# Minibinder mutations against the bacterial ribonuclease VapC

Target, ribonuclease VapC: MSYLLDTNVVSEVAKREPHPAVLAWLEAVPLGEAYLSALTLGELVQGVVRAPSERRPRLEAWLDGIRRRFAGRILPLDAEVMEVWGELTGRAMVEGRSLSPLDALLAATALRHGLVLVTRNLRPFEGVPVRVFSPWEAP

Starting binder: MSEEEREREREPPILWHLIFDLFAQDESPEAKELKRILERLFGLPPEENPELREEARRRYRRLRR

All structures and binding effects described here were computed, and none were measured.

## 1. R8W

Binder R8, in helix 1, only grazed target P30. With R8W present, the binder's predicted hold stayed about the same, and the starting design remained the reference. Tryptophan found no lasting contact, suggesting that this position lay outside the working interface.

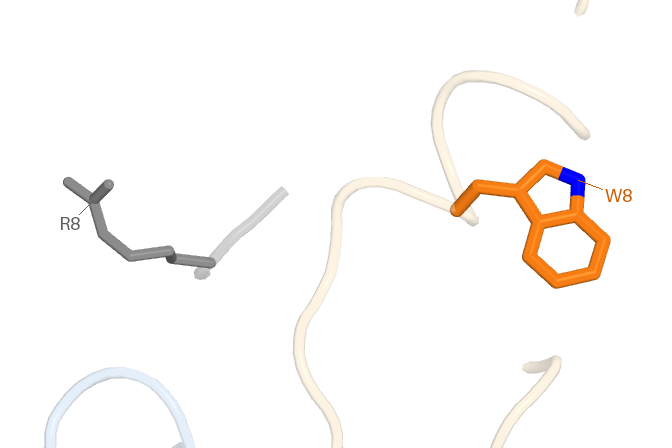
R8W, with the old binder laid onto the new pose and no target residue near enough to draw; close-ups show old side chains gray, new ones orange and target residues blue. Only one of the repeated predictions is pictured each time, with dashes for its possible hydrogen bonds; some don't hold up in repeat predictions, and the text doesn't count them.

## 2. E11Q

Binder E11, also in helix 1, rested against target L31 and hydrogen-bonded to the G32 backbone. The outcome of E11Q was no real change in predicted binding, so it was not kept. Glutamine merely brushed target P30, so the old contacts were apparently dispensable.

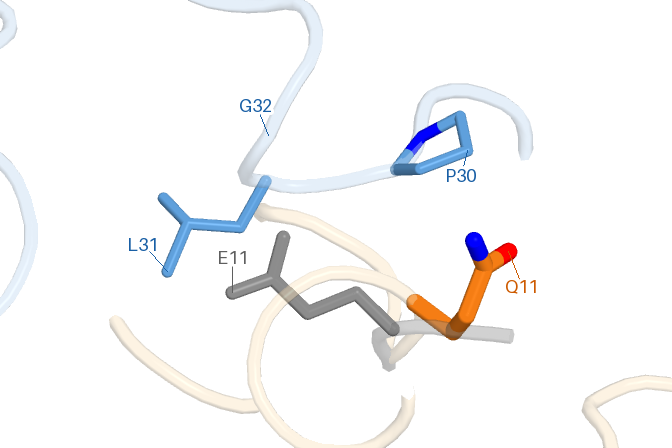
E11Q with target P30, L31 and G32.

## 3. L15Y

In helix 2, binder L15 lay against target L23, L26 and E27, with a backbone hydrogen bond to L26. The L15Y binder was a far weaker predicted hit than the reference. Tyrosine kept those contacts, but binder Y60 lost target P18, and binder R64 no longer nestled against target A14 and R16. The larger ring may have nudged helix 4 away.

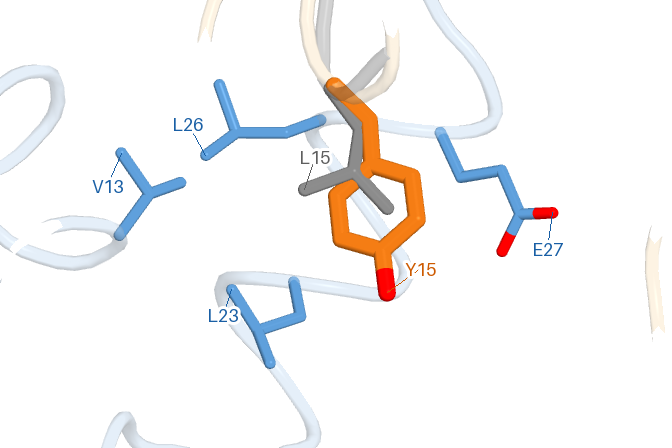
L15Y with target V13, L23, L26 and E27.

## 4. L18H and R64G

Binder L18, in helix 2, contacted target V10 and V13 and hydrogen-bonded to W62 through its backbone. Binder R64, in helix 4, touched target A14 and R16 and bonded to the A14 and K15 backbones. With L18H and R64G present, the modelled hold loosened sharply. No reliable binding arrangement emerged. Putting a polar ring in a hydrophobic patch or removing arginine's hydrogen bonds could each have been responsible.

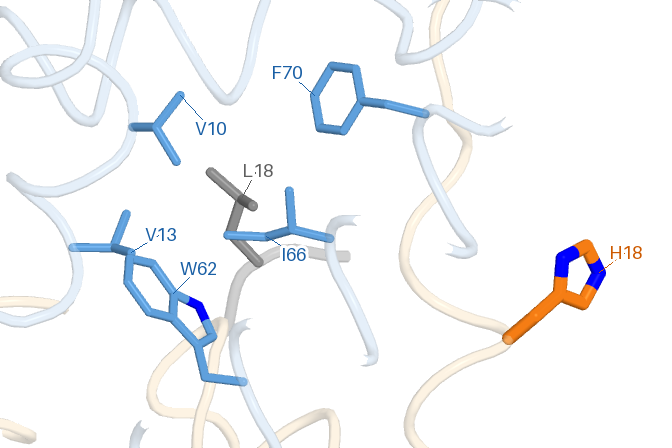
L18H laid onto the earlier pose, with target V10, V13, W62, I66 and F70.

## 5. H17N and Y60F

Binder H17, in helix 2, lay against target L31 and R69, hydrogen-bonding to the latter. Binder Y60, in helix 4, bonded to the target V13 backbone and touched P18 and L23. The outcome of H17N with Y60F was a large loss of predicted binding. The binder could not be placed with confidence. Asparagine offered less packing surface and phenylalanine lacked the hydroxyl, but their effects were not separated.

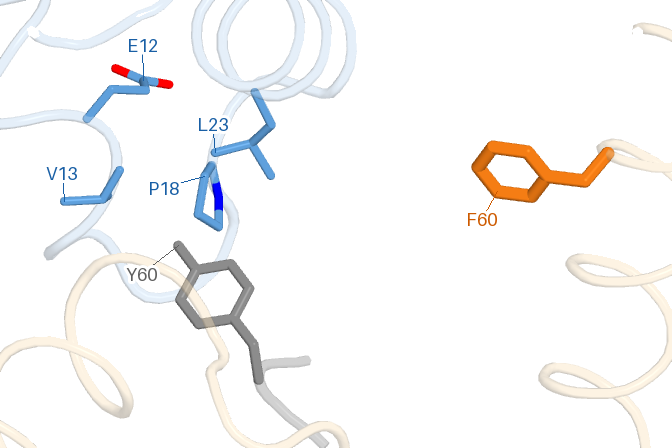
Y60F laid onto the earlier pose, with target E12, V13, P18 and L23.

## 6. P13L

Binder P13, in the loop before helix 2, sat against target E27. The P13L binder was predicted to be a much weaker hit. Its position on the target became uncertain. Proline's constrained ring may have set up the start of the helix for its backbone bonds to the target.

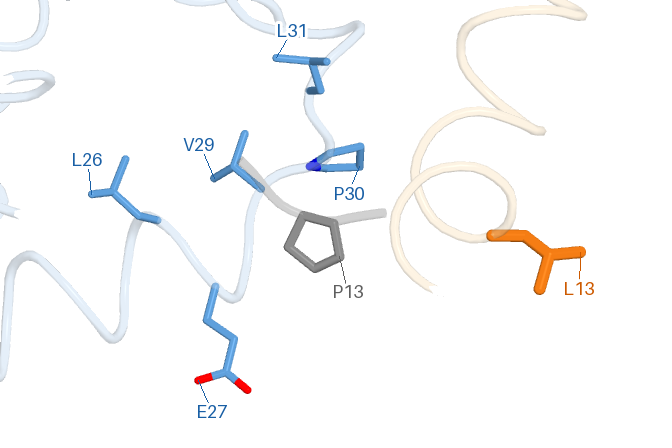
P13L laid onto the earlier pose, with target L26, E27, V29, P30 and L31.

## 7. L18E and D21E

Binder L18 covered target V10 and V13, while D21, a turn further along, touched target W62 and G65 and formed a salt bridge with R69. With L18E and D21E present, the predicted hold weakened greatly. No dependable complex was obtained. Burying a charge among valines was a plausible cause, though the longer acid at 21 could also have contributed.

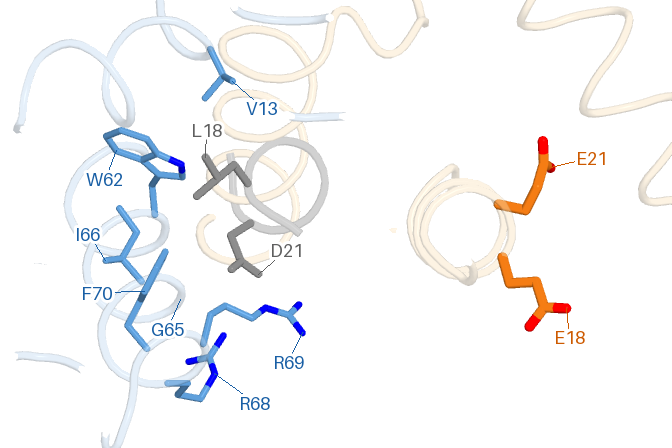
L18E and D21E laid onto the earlier pose, with target V13, W62, G65, I66, R68, R69 and F70.

## 8. R57Y

Binder R57, in helix 4, formed a salt bridge with target E27. R57Y produced no real change in computed binding and was not kept. Tyrosine hydrogen-bonded to target E27 and leaned on both it and L23, perhaps compensating for the lost charge pair.

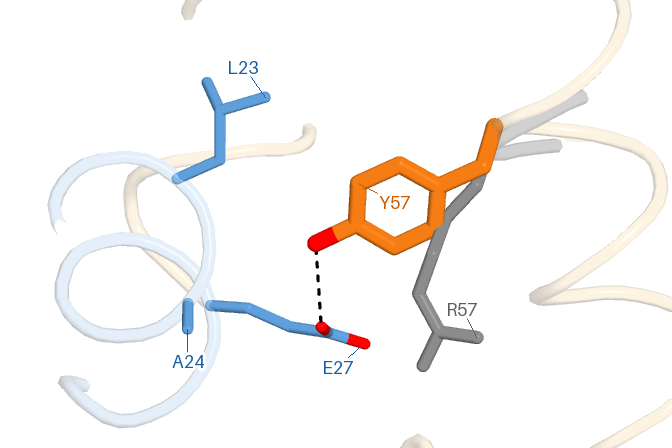
R57Y with target L23, A24 and E27.

## 9. I14V and H17F

Binder I14, at the start of helix 2, contacted target L26, V29 and A34, with backbone bonds to the first two. Binder H17 touched target L31 and hydrogen-bonded to R69. The binder with I14V and H17F was a stronger predicted hit and became the reference.

Valine exchanged target A34 for L31 and kept only the V29 backbone bond. Phenylalanine lay against target L31 and R69 without a hydrogen bond, while binder L18 gained target I66 and binder L22 gained target R58. A snugger nonpolar fit may have helped, but neither mutation could be credited alone.

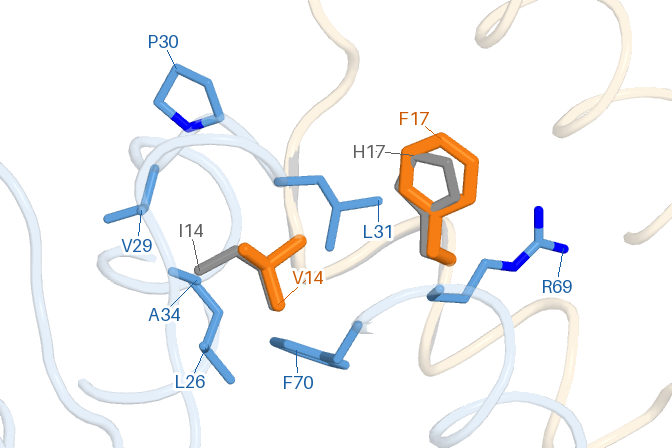
I14V and H17F with target L26, V29, P30, L31, A34, R69 and F70.

## 10. F23I

Binder F23, in helix 2, rested on target R58. With F23I present, the expected hold was far looser. Isoleucine made no persistent contact, binder D26 lost its salt bridge to target R58, and binder Y60 lost target P18. A flat ring probably suited the arginine better than a shorter, branched chain.

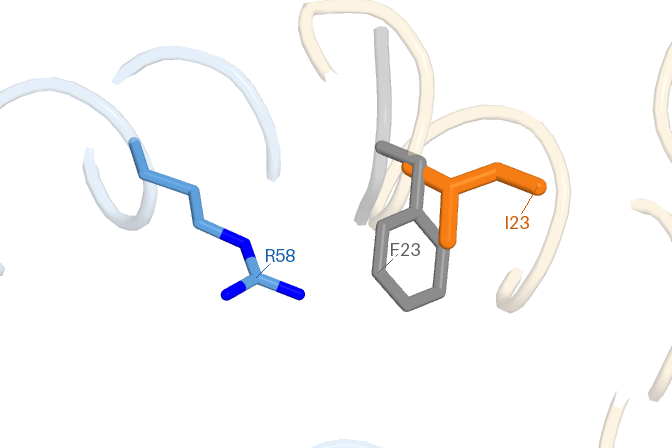
F23I with target R58.

## 11. L22Y and F23I

Binder L22, in helix 2, fitted against target A14, R58 and W62, and its neighbour F23 also touched R58. The outcome of L22Y with F23I was a large drop in predicted binding. Tyrosine kept leucine's contacts and added hydrogen bonds to target R55 and R58, the latter involving backbone. Isoleucine scarcely reached R58, and binder Y60 lost target P18 and L23. Given step 10, F23I could have accounted for the loss.

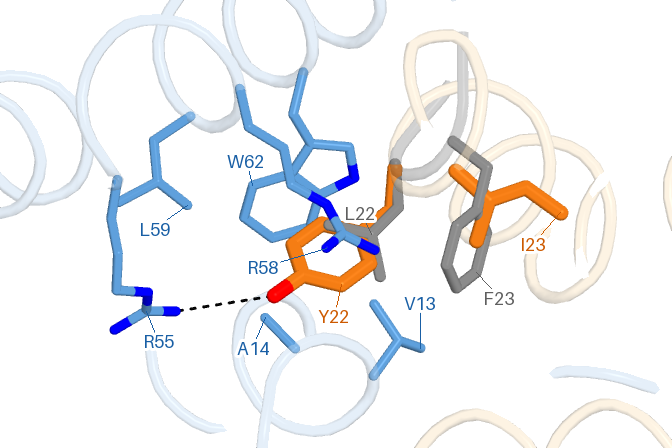
L22Y and F23I with target V13, A14, R55, R58, L59 and W62.

## 12. D21E and L22M

In the reference, binder D21 touched target G65 and formed salt bridges with R68 and R69, while binder L22 contacted target A14, R58 and W62. The binder with D21E and L22M was a weaker predicted hit. Glutamate lost both salt bridges, and methionine touched only target V13 and A14. Either change could have mattered, as both longer chains seemed to miss their former partners.

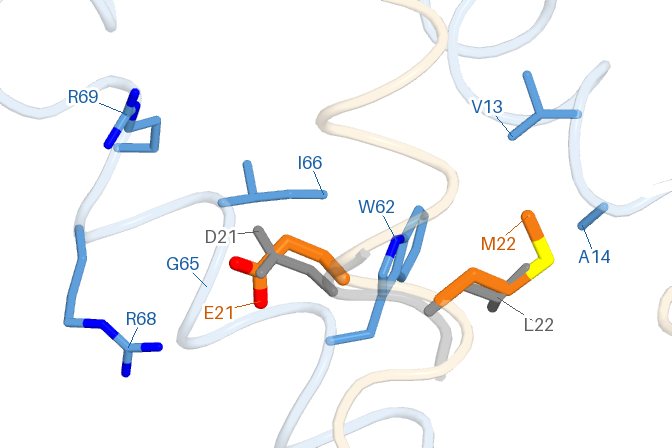
D21E and L22M with target V13, A14, W62, G65, I66, R68 and R69.

## 13. Y60L

Binder Y60 lay against target V13, P18 and L23 and hydrogen-bonded to the V13 backbone. With Y60L present, the modelled hold loosened. Leucine had no stable partner, and binder R64 traded its bonds to the target A14 and K15 backbones for one to V13. Leucine presumably lacked both the reach and the hydroxyl to anchor helix 4.

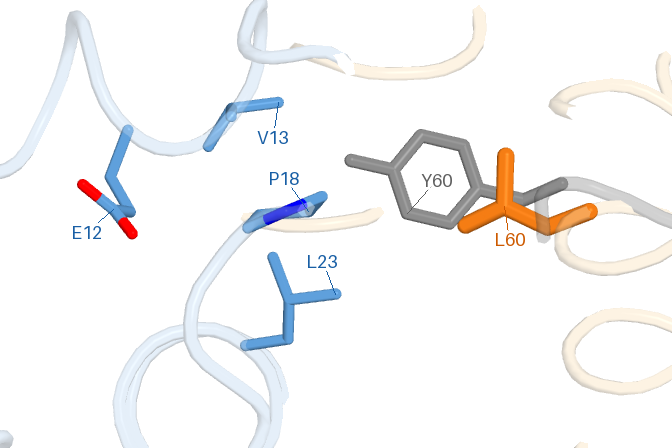
Y60L with target E12, V13, P18 and L23.

## 14. L22Y

Binder L22 sat against target A14, R58 and W62. L22Y alone brought no real change in predicted binding and was not kept. Tyrosine preserved those contacts and added a backbone hydrogen bond with target R58, supporting F23I as the cause in step 11. Binder F23 lost its R58 contact here without evident cost, so that contact alone did not explain the need for phenylalanine.

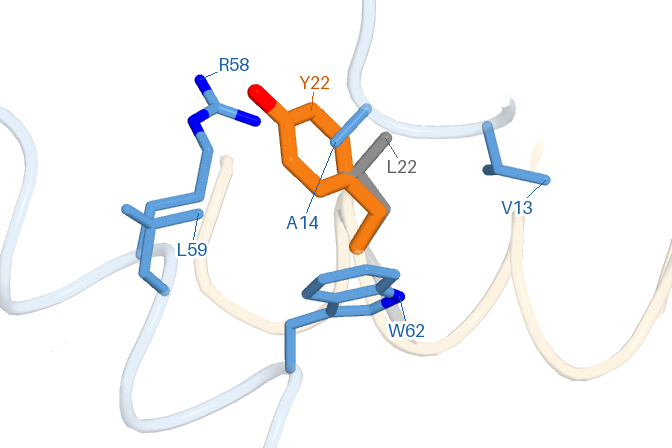
L22Y with target V13, A14, R58, L59 and W62.

## 15. W16N and F23E

In helix 2, binder W16 leaned on target E27 and binder F23 on target R58. The binder with W16N and F23E was a far weaker computed hit. It settled into no trustworthy pose, although glutamate could in principle have paired with R58. Losing either aromatic ring may have cost packing or helix stability.

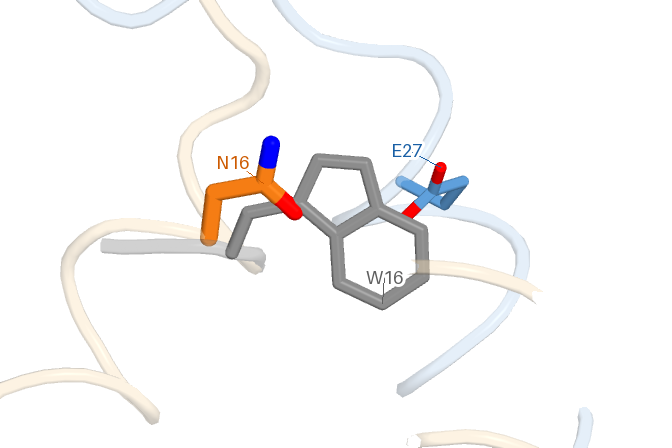
W16N with target E27.

## 16. Y60H

Binder Y60 spanned target V13, P18 and L23, bonding to the V13 backbone. With Y60H present, the predicted hold slackened severely. The docking arrangement was left unresolved. Histidine can donate a hydrogen bond, but was probably too short and polar to replace tyrosine.

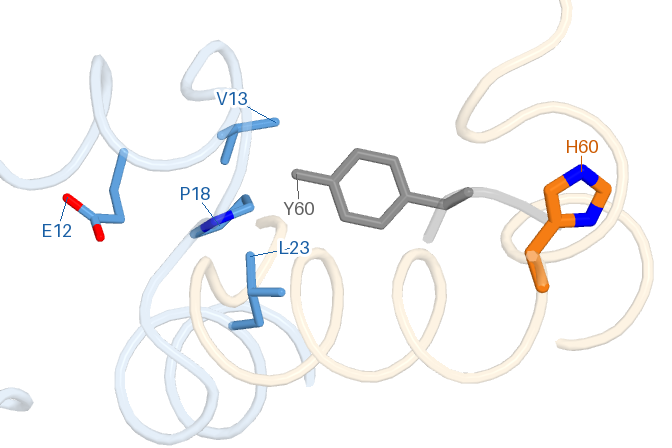
Y60H laid onto the earlier pose, with target E12, V13, P18 and L23.

## 17. P13F and V14I

Binder P13 touched target E27, and binder V14 contacted target L26, V29 and L31, with a backbone bond to V29. The outcome of P13F with V14I was a large loss of expected binding. No convincing placement was found. Isoleucine had been accommodated in the starting design and P13L had also fared badly, making proline's removal the likelier, though unproven, cause.

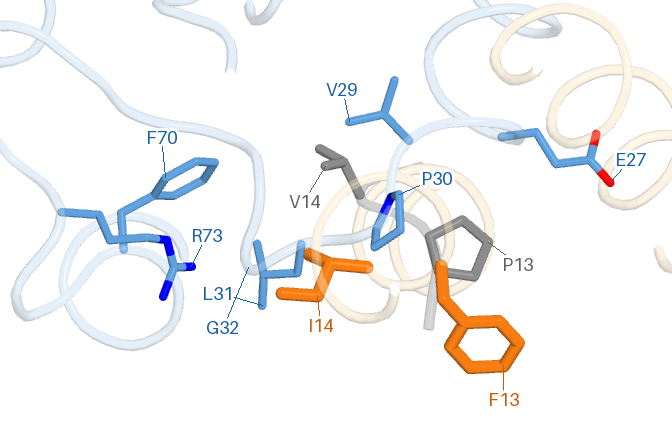
P13F and V14I with target E27, V29, P30, L31, G32, F70 and R73.

## 18. F17I

Binder F17 lay against target L31 and R69. The F17I binder was a predicted hit comparable to the reference, which stayed in place. Isoleucine kept both contacts, suggesting that nonpolar bulk sufficed here without an aromatic ring.

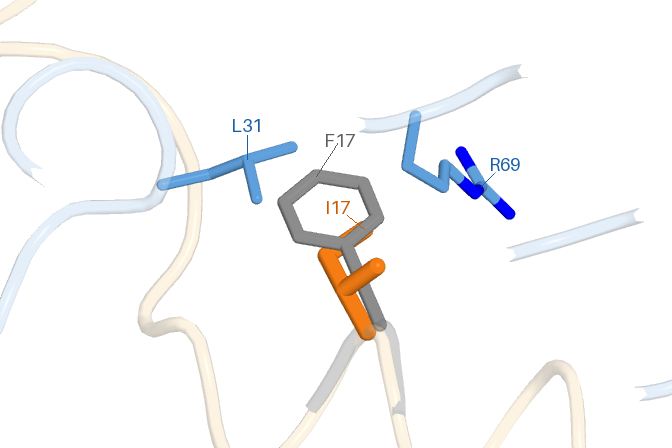
F17I with target L31 and R69.

## 19. P12T

Binder P12, in the loop after helix 1, made a backbone hydrogen bond with target L31. With P12T present, the predicted hold tightened, and this design became the reference. Threonine kept that bond. Binder R10 gained backbone bonds to target L31 and G32, and binder E9 formed a salt bridge with target R69, while binder E11 lost its G32 bond. A more flexible loop may have let helix 1 settle against the target.

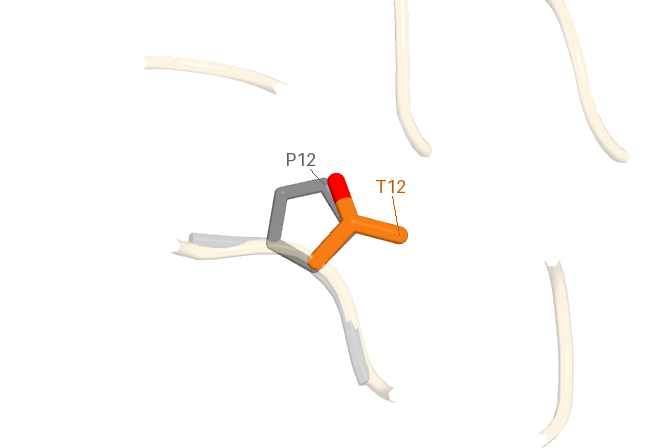
P12T, with no target residue near enough to draw.

## The final design and what VapC favors

The best design carried P12T, I14V and H17F. It was predicted to bind far better than the start, with a confidently modelled interface.

Final binder: MSEEERERERETPVLWFLIFDLFAQDESPEAKELKRILERLFGLPPEENPELREEARRRYRRLRR

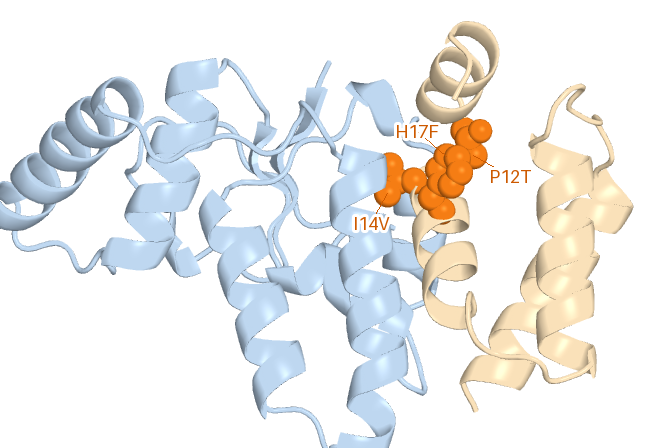
The final complex, with the target pale blue, the binder pale orange and side chains that differ from the start as orange spheres.

The predictions favor a largely nonpolar face on binder helix 2. That means valine at 14 and leucine at 15 against target L26 and its neighbours, phenylalanine or isoleucine at 17 against target L31 and R69, and leucine at 18 against target V10, V13 and I66. Position 22 accepts leucine or tyrosine beside target W62, and 23 prefers phenylalanine near target R58.

Around this face, the favored design places binder E9, D21 and D26 opposite target arginines, and tyrosine at 60 to supply both packing and a hydrogen bond at target V13. It keeps proline at 13 but has threonine at 12, with the nearby backbone pairing with target L31 and G32. Binder positions 8, 11 and 57 appear more forgiving.

The predictions argue against tyrosine at 15, replacing binder P13, F23 or Y60, and lengthening D21 and L22 together. Polar residues at 18 also look risky, although they were tried only alongside other mutations.